# Fitting a nanobody to a TfoX domain-containing protein

A helical surface that mixes acidic, basic and hydrophobic side chains poses an awkward problem: a binder must cover the greasy parts without burying charges that lack partners. Such was the site on this TfoX domain-containing protein from Bacteroidota.

Target: MMKMNELPNIGSELAKRLESAGFGTVESLKEAGSRQVFQALNAMDPSVCINTLYALEGAVRNIRWHSLSLEDKRDLNEFFKLVKSSTRVR

Starting nanobody: QVQLVESGGGLVQAGGSLRLSCAASGSTISSYVMGWYRQAPGKERELVAAIFSSGRYTYYADSVKGRFTISRDNAKNTVYLQMNSLKPEDTAVYYCAALLNSEYPDYWGQGTQVTVSS

Folding the sequences together gives this model.
């Protein structure tokens, strides 16, 4: 069974936050996908940044986040902004 | 400048369906993330559904998943929200919004009322 901190981009602090959000296994992270997991993290801590979303997507794909294509980063950035807009519309 | 005009709201019985339209003018919306928000009296305006500029991804709030479908028609510069299996708690003013490079929608429509009676 692969440990969370053996995934690329996932350090001990992010792994801890993922466990707190209910994504304590590699399987749960990959099943949910980066976007669902990011929403959960953002609900717990609205200060999470775009780099966390990149890190999560890279981890799901088992690659370093800097290897994400520009197109993939654009899609993730659009999602990031959408999530931030919904928490600020109040 | 982009102008957004919602239509298709109204009164419907629980279990019924409505289709909202958001017609955009002034500029093409093909590069925008387009979203539907709703606001019930005394509550926060909440994101209900969004469709991303690539068209490959959509977002749905948990409360509407499986019941609502967002779509876009870039040729008509229009976004749709199909709302099925409506519930009284879906009663709200629904707003179309457009986002580009911002954490806050750049443009809002004036809203359309949806009322779901039991």
């Amino acid at each position: 069974m692969m440990k969370m901190n053996e995934l690329p981009n996932i350090g001990s602090e992010l792994a801890k936050r993922l466990e707190s959000a209910g994504f304590g296994t590699v399987e749960s992270l990959k099943e949910a996908g980066s976007r669902q997991v990011f929403q959960a993290l953002n609900a717990m801590d609205p200060s999470v940044c775009i780099n966390t979303l990149y890190a999560l997507e890279g981890a799901v794909r088992n690659i370093r986040w800097h290897s994400l294509s520009l197109e993939d980063k654009r899609d993730l950035n659009e999602f990031f902004k959408l999530v931030k807009s919904s928490t600020r519309v109040r | 400048q982009v102008q957004l005009v919602e239509s298709g709201g109204g009164l419907v019985q629980a279990g019924g369906s409505l289709r909202l339209s958001c017609a955009a003018s002034g500029s093409t919306i093909s590069s925008y993330v387009m979203g539907w928000y709703r606001q019930a009296p005394g509550k926060e305006r909440e994101l209900v559904a969004a469709i991303f500029s690539s068209g490959r991804y959509t977002y749905y709030a948990d409360s509407v998943k499986g019941r609502f479908t967002i779509s876009r028609d870039n040729a008509k510069n229009t976004v749709y929200l199909q709302m099925n299996s409506l519930k009284p708690e879906d009663t709200a003013v629904y707003y179309c919004a457009a986002l580009l490079n911002s954490e806050y929608p750049d443009y809002w429509g004036q809203g359309t009322q949806v009322t779901v009676s039991s």

All structures were predicted, and the binding outcomes were computed from them rather than measured. Each variant was built on the best design so far, called the reference. Numbering is sequential along each chain, not an antibody scheme, and residues belong to the nanobody unless assigned to the target.

## Y57D, L99Y and Y104W

Tyr57 in CDR2 rested against target Arg35 and Asp75. In CDR3, Leu99 grazed target Leu82 and Ser85, and Tyr104 brushed the same serine. When these substitutions were introduced, predicted binding weakened. The variant had no reliable pose to reveal which was responsible.

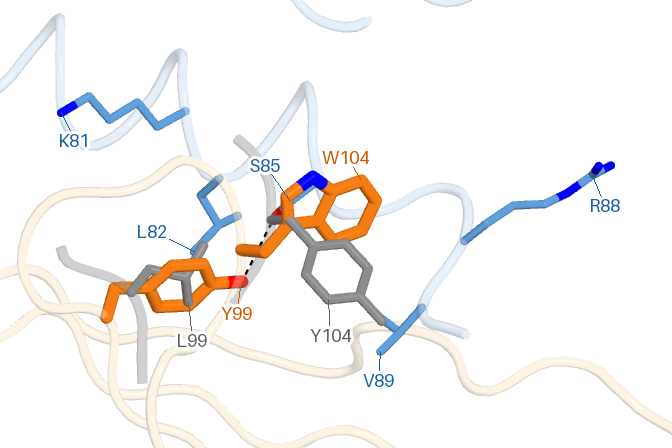
Y104W and L99Y near target Lys81, Leu82 and Ser85, with old side chains gray, new ones orange and target residues blue. In every panel, a dashed line is a polar contact in that particular model; the text goes by what most predictions agree on, which may be fewer bonds.

## S54R, Y59N and S102R

Ser54 lightly touched target Asp75, Tyr59 lay against target Leu82, and Ser102 skimmed target Lys81. Computed affinity went down. Losing the aromatic ring may have mattered, but the complex was too uncertain to tell.

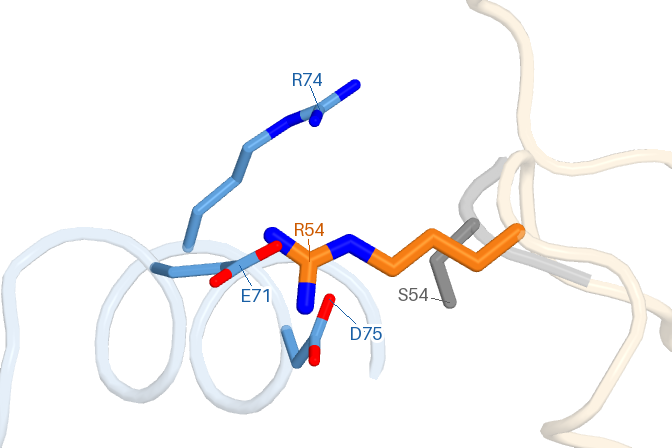
S54R, laid onto the reference pose, near target Glu71, Arg74 and Asp75.

## Y59H, L99F and E103S

Tyr59 and, marginally, Leu99 met target Leu82. Glu103 contacted target Lys81 and Lys84, made a backbone hydrogen bond with target Ser85 and paired with target Arg88. With the starting design still the baseline, the substitutions lowered predicted affinity. No dependable pose emerged, though removing the salt bridge was a plausible cost.

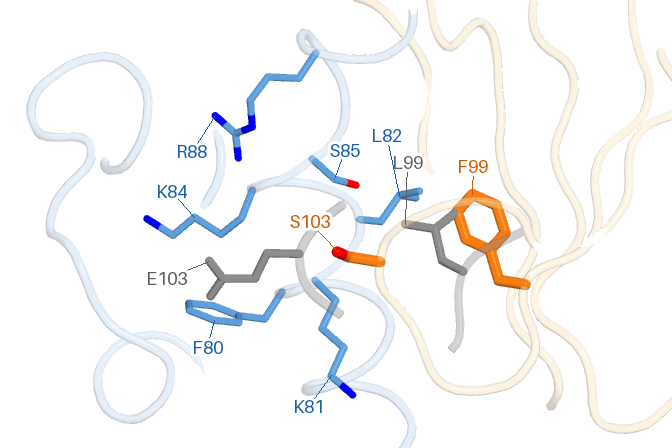
E103S and L99F near target Lys81, Leu82, Ser85 and Arg88.

## V33A, F52S and N101L

Val33 in CDR1 touched target Glu78, Phe52 covered target Glu78, Phe79 and Leu82, and the Asn101 backbone hydrogen-bonded to target Lys81. The computed verdict was improved binding, and this variant became the reference.

Ala33 kept its contact, Ser52 met target Asp75, and Leu101 only grazed the lysine. The nanobody shifted: Ala50 and Tyr59 left target Leu82, while framework Tyr37 packed against that leucine, hydrogen-bonded to its backbone and reached target Ser86. Smaller side chains may have allowed better seating, although no substitution was isolated.

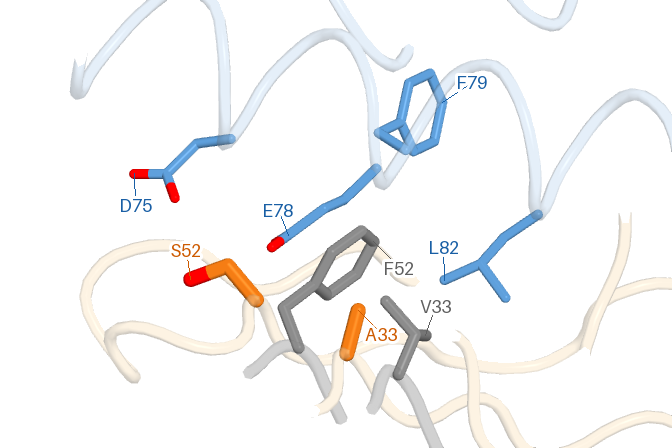
F52S and V33A beside target Asp75, Glu78, Phe79 and Leu82.

## L99W

Leu99 now nestled among target Glu78, Lys81 and Leu82. Judged against the reference, tryptophan greatly diminished predicted binding. The variant could not be placed confidently, and the indole was probably too large for this space.

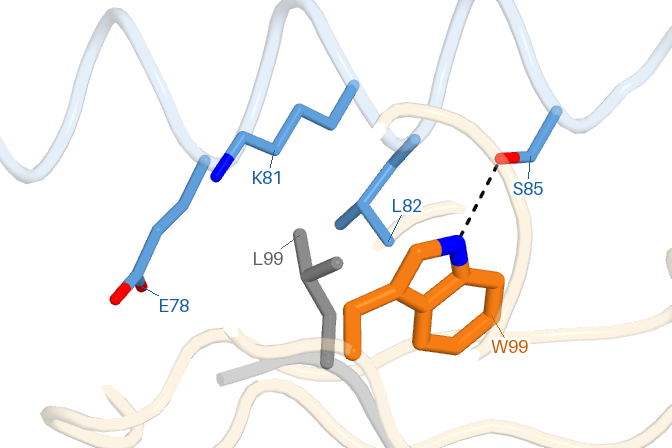
L99W among target Glu78, Lys81, Leu82 and Ser85.

## S31Y, S53A and L99Y

Ser31 had no steady partner, Ser53 hydrogen-bonded to target Arg74 and Glu78, and Leu99 sat as before. When all three were replaced, predicted binding fell sharply. No pose was trustworthy, but bulk at 99 and loss of the Ser53 hydroxyl were both reasonable suspects.

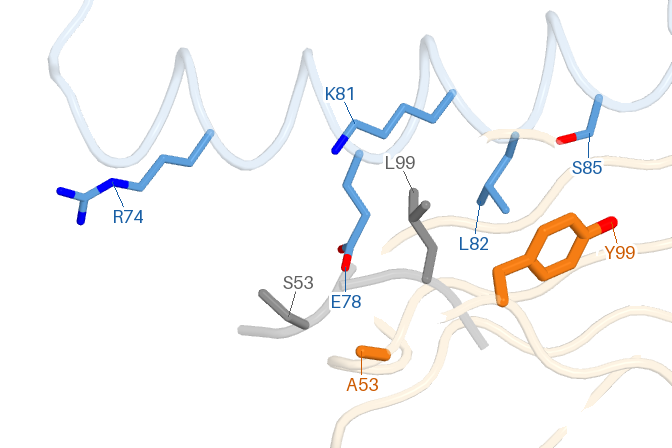
L99Y and S53A near target Arg74, Glu78, Lys81 and Leu82.

## R56V

Arg56 in CDR2 formed salt bridges with target Glu71, Asp72 and Asp75. Computed affinity dropped with valine in its place. The new side chain found no lasting contact, suggesting that this acidic patch rewarded arginine's reach and positive charge.

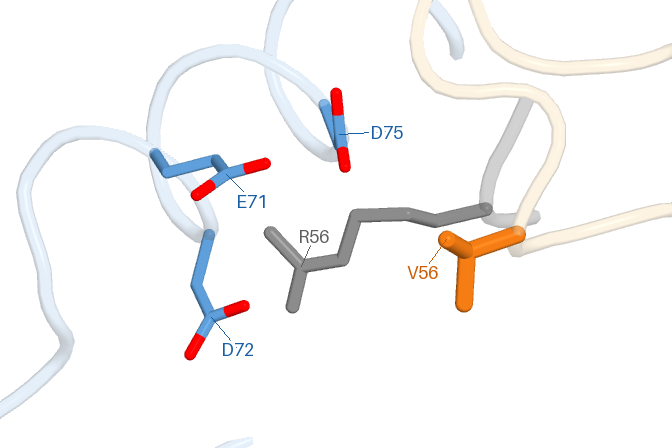
R56V beside target Glu71, Asp72 and Asp75.

## L99V

This substitution shortened the leucine lying against target Glu78, Lys81 and Leu82. Relative to the reference, it raised predicted affinity and was carried forward.

Val99 retained target Lys81 and Leu82. Nearby, the Leu100 backbone bonded to that lysine, Leu101 reached target Asn77, and Asp106 hydrogen-bonded to target Ser85 as Pro105 left it. The smaller hydrophobe apparently let the surrounding loop settle better.

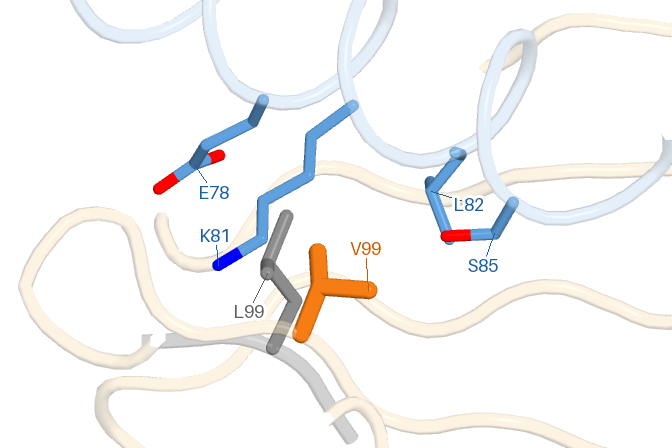
L99V among target Glu78, Lys81, Leu82 and Ser85.

## S52N, Y59P and V99R

Ser52 skirted target Asp75 and Glu78, Tyr59 now lay across target Arg35, Gln39 and Phe79, and Val99 met target Lys81 and Leu82. The predicted verdict was far worse binding, with no reliable pose. Proline could have distorted the strand, and arginine could have crowded and repelled the lysine.

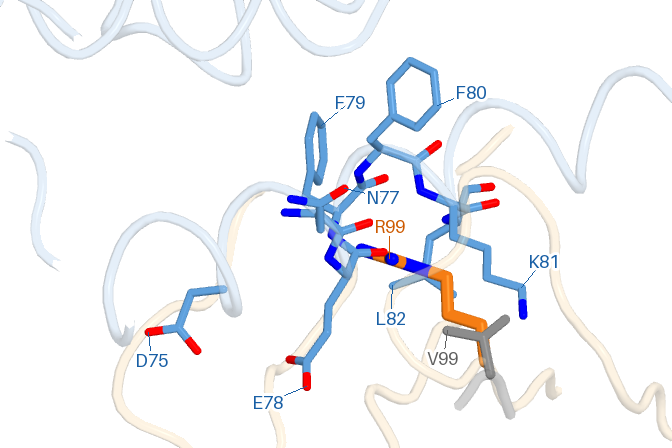
V99R, laid onto the reference pose, near target Glu78, Lys81 and Leu82.

## S31Y, R56M and V99D

Ser31 brushed target Glu78, Arg56 paired with target Glu71 and Asp75, and Val99 leaned on target Lys81 and Leu82. Against the reference, this combination greatly diminished modelled binding. The geometry was unresolved, but losing salt bridges and putting a carboxylate against leucine were both likely penalties.

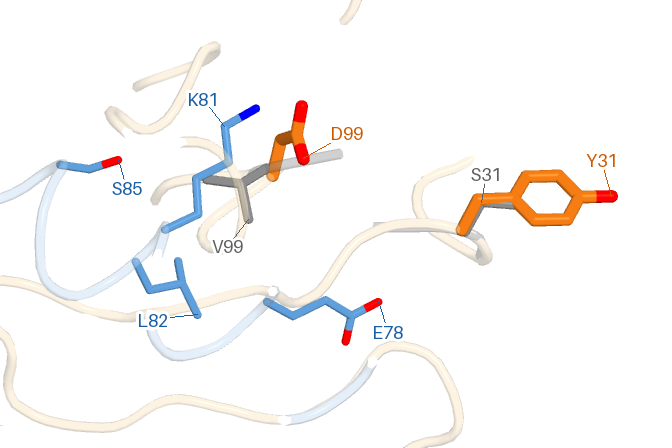
V99D and S31Y, laid onto the reference pose, near target Glu78, Lys81 and Leu82.

## S31Y, G35A and Y57E

Ser31 and Gly35 grazed target Glu78 and Leu82, respectively. Tyr57 rested on target Arg35 and Asp75 and hydrogen-bonded to target Asp72. When the substitutions were introduced, predicted binding was much weaker.

Neither Tyr31 nor Ala35 held a contact. Glu57 gained a salt bridge to target Arg35 but sat close to target Asp75, so repulsion may have outweighed the attraction.

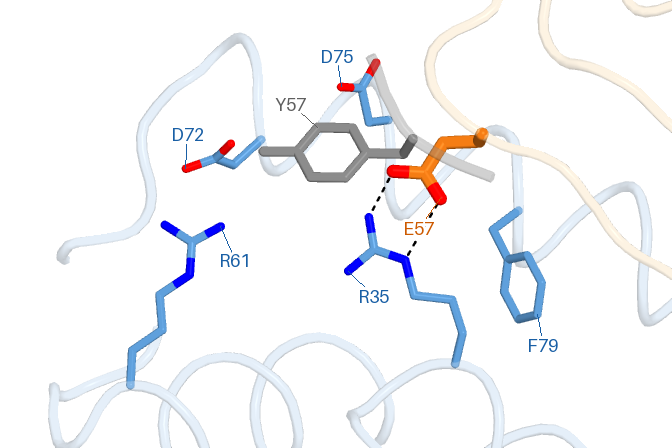
Y57E near target Arg35, Asp72 and Asp75.

## L100R and D106P

Leu100 bonded through its backbone to target Lys81, and Asp106 hydrogen-bonded to target Ser85. Computed affinity went up, making this the reference.

Both new residues only skimmed those partners. However, Leu101 now packed against target Lys81 and took over the backbone bond, while the Tyr60 backbone bonded to target Gln36. The benefit may have been indirect, through loop shape.

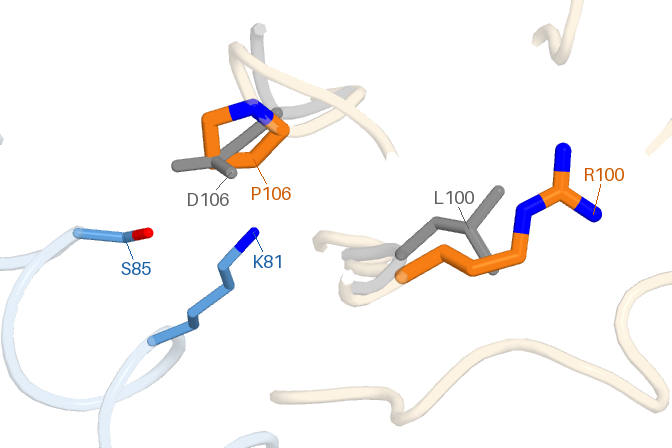
D106P and L100R beside target Lys81 and Ser85.

## S54N, Y57T and P105L

Ser54 scarcely reached target Asp75, Tyr57 still engaged target Arg35, Asp72 and Asp75, and Pro105 had no stable contact. From that baseline, the substitutions raised predicted affinity, and all were kept.

Asn54 hydrogen-bonded to target Glu71 and Asp75, Thr57 packed against and hydrogen-bonded to target Arg35, and Leu105 stayed unengaged. The new CDR2 bonds plausibly outweighed the loss of backbone bonds from Tyr60 and Leu101.

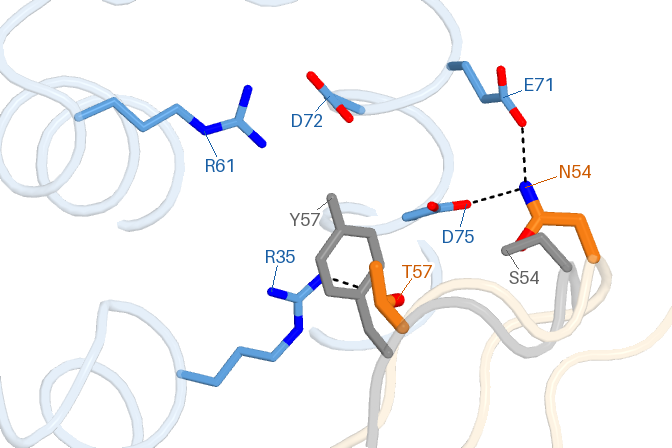
Y57T and S54N near target Arg35, Glu71, Asp72 and Asp75.

## S31K and Y104H

Ser31 lacked a steady partner, and Tyr104 glanced off target Lys81 and Arg88. The verdict was essentially unchanged predicted binding, so the reference stood. Lys31 remained free and His104 only brushed the target lysine, consistent with both positions being peripheral.

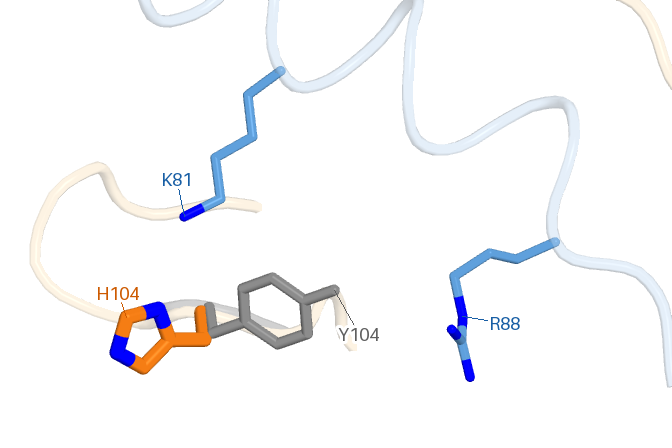
Y104H beside target Lys81 and Arg88.

## G35R, L101F and Y104V

Gly35 lay just within reach of target Leu82, Leu101 covered target Asn77 and Glu78, and Tyr104 kept its glancing contacts. Judged against the reference, the variant was predicted to bind far less well.

Arg35 of the nanobody pressed on target Leu82, Phe101 met target Asn77 and Lys81, and Val104 found no partner. The pose shifted, pulling Tyr37 off target Leu82 and Ser86 and returning Ala50 and Tyr59 to that leucine. Bulk at 35 may have undone the earlier reseating.

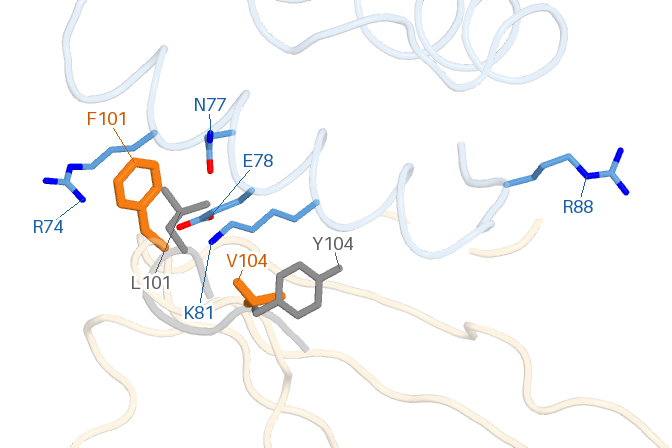
L101F and Y104V near target Asn77, Glu78, Lys81 and Arg88.

## N54S and T57F

Asn54 hydrogen-bonded to target Glu71 and Asp75, and Thr57 to target Arg35. When both were replaced, predicted binding weakened. Ser54 barely reached the aspartate, and Phe57 lay on target Arg35 and Asp75 without hydrogen bonds, suggesting that packing alone served this charged patch less well.

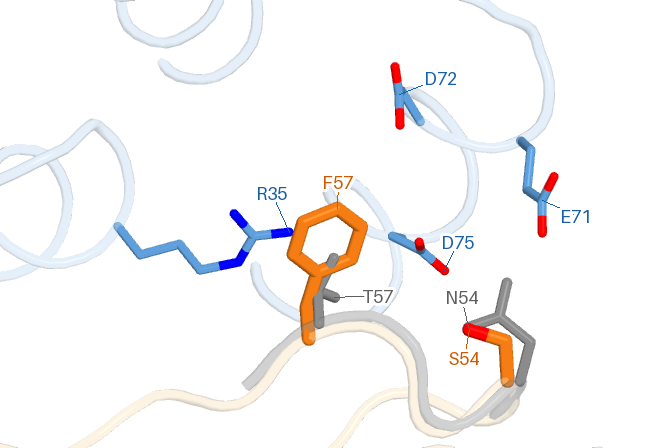
T57F and N54S near target Arg35, Glu71, Asp72 and Asp75.

## The resulting design and what the target favored

The best design carried V33A, F52S, S54N, Y57T, L99V, L100R, N101L, P105L and D106P. Its interface was confidently modelled, and it was predicted to bind far better than the starting nanobody.

Final sequence: QVQLVESGGGLVQAGGSLRLSCAASGSTISSYAMGWYRQAPGKERELVAAISSNGRTTYYADSVKGRFTISRDNAKNTVYLQMNSLKPEDTAVYYCAAVRLSEYLPYWGQGTQVTVSS

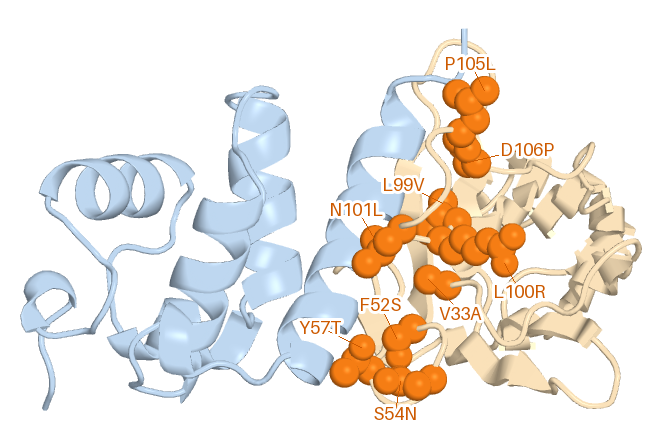
The whole final complex, with the target pale blue, the nanobody pale orange and side chains that differ from the start as orange spheres.

The predictions favored a polar CDR2 facing the target's charges: an amide at 54 for target Glu71 and Asp75, arginine at 56 for target Glu71 and Asp72, and small hydroxyl side chains at 53 and 57 for target Glu78 and Arg35, respectively. Alongside them, the Tyr59 ring covered target Arg35, Gln36, Gln39 and Phe79.

Around target Leu82, they favored a compact hydrophobe at 99, together with framework Tyr37 and Leu47. Small residues at 33, 35 and 52 accompanied that fit, while Leu101 covered target Asn77 and Glu78, and Pro106 and Trp108 met target Ser85.

The predictions argued against aromatic or charged residues at 99, acids at 57, enlarging Gly35, replacing Tyr59 and removing the charge at 56. Only positions 56 and 99 were tested alone, so the other preferences remain inferences from combined substitutions and modelled contacts.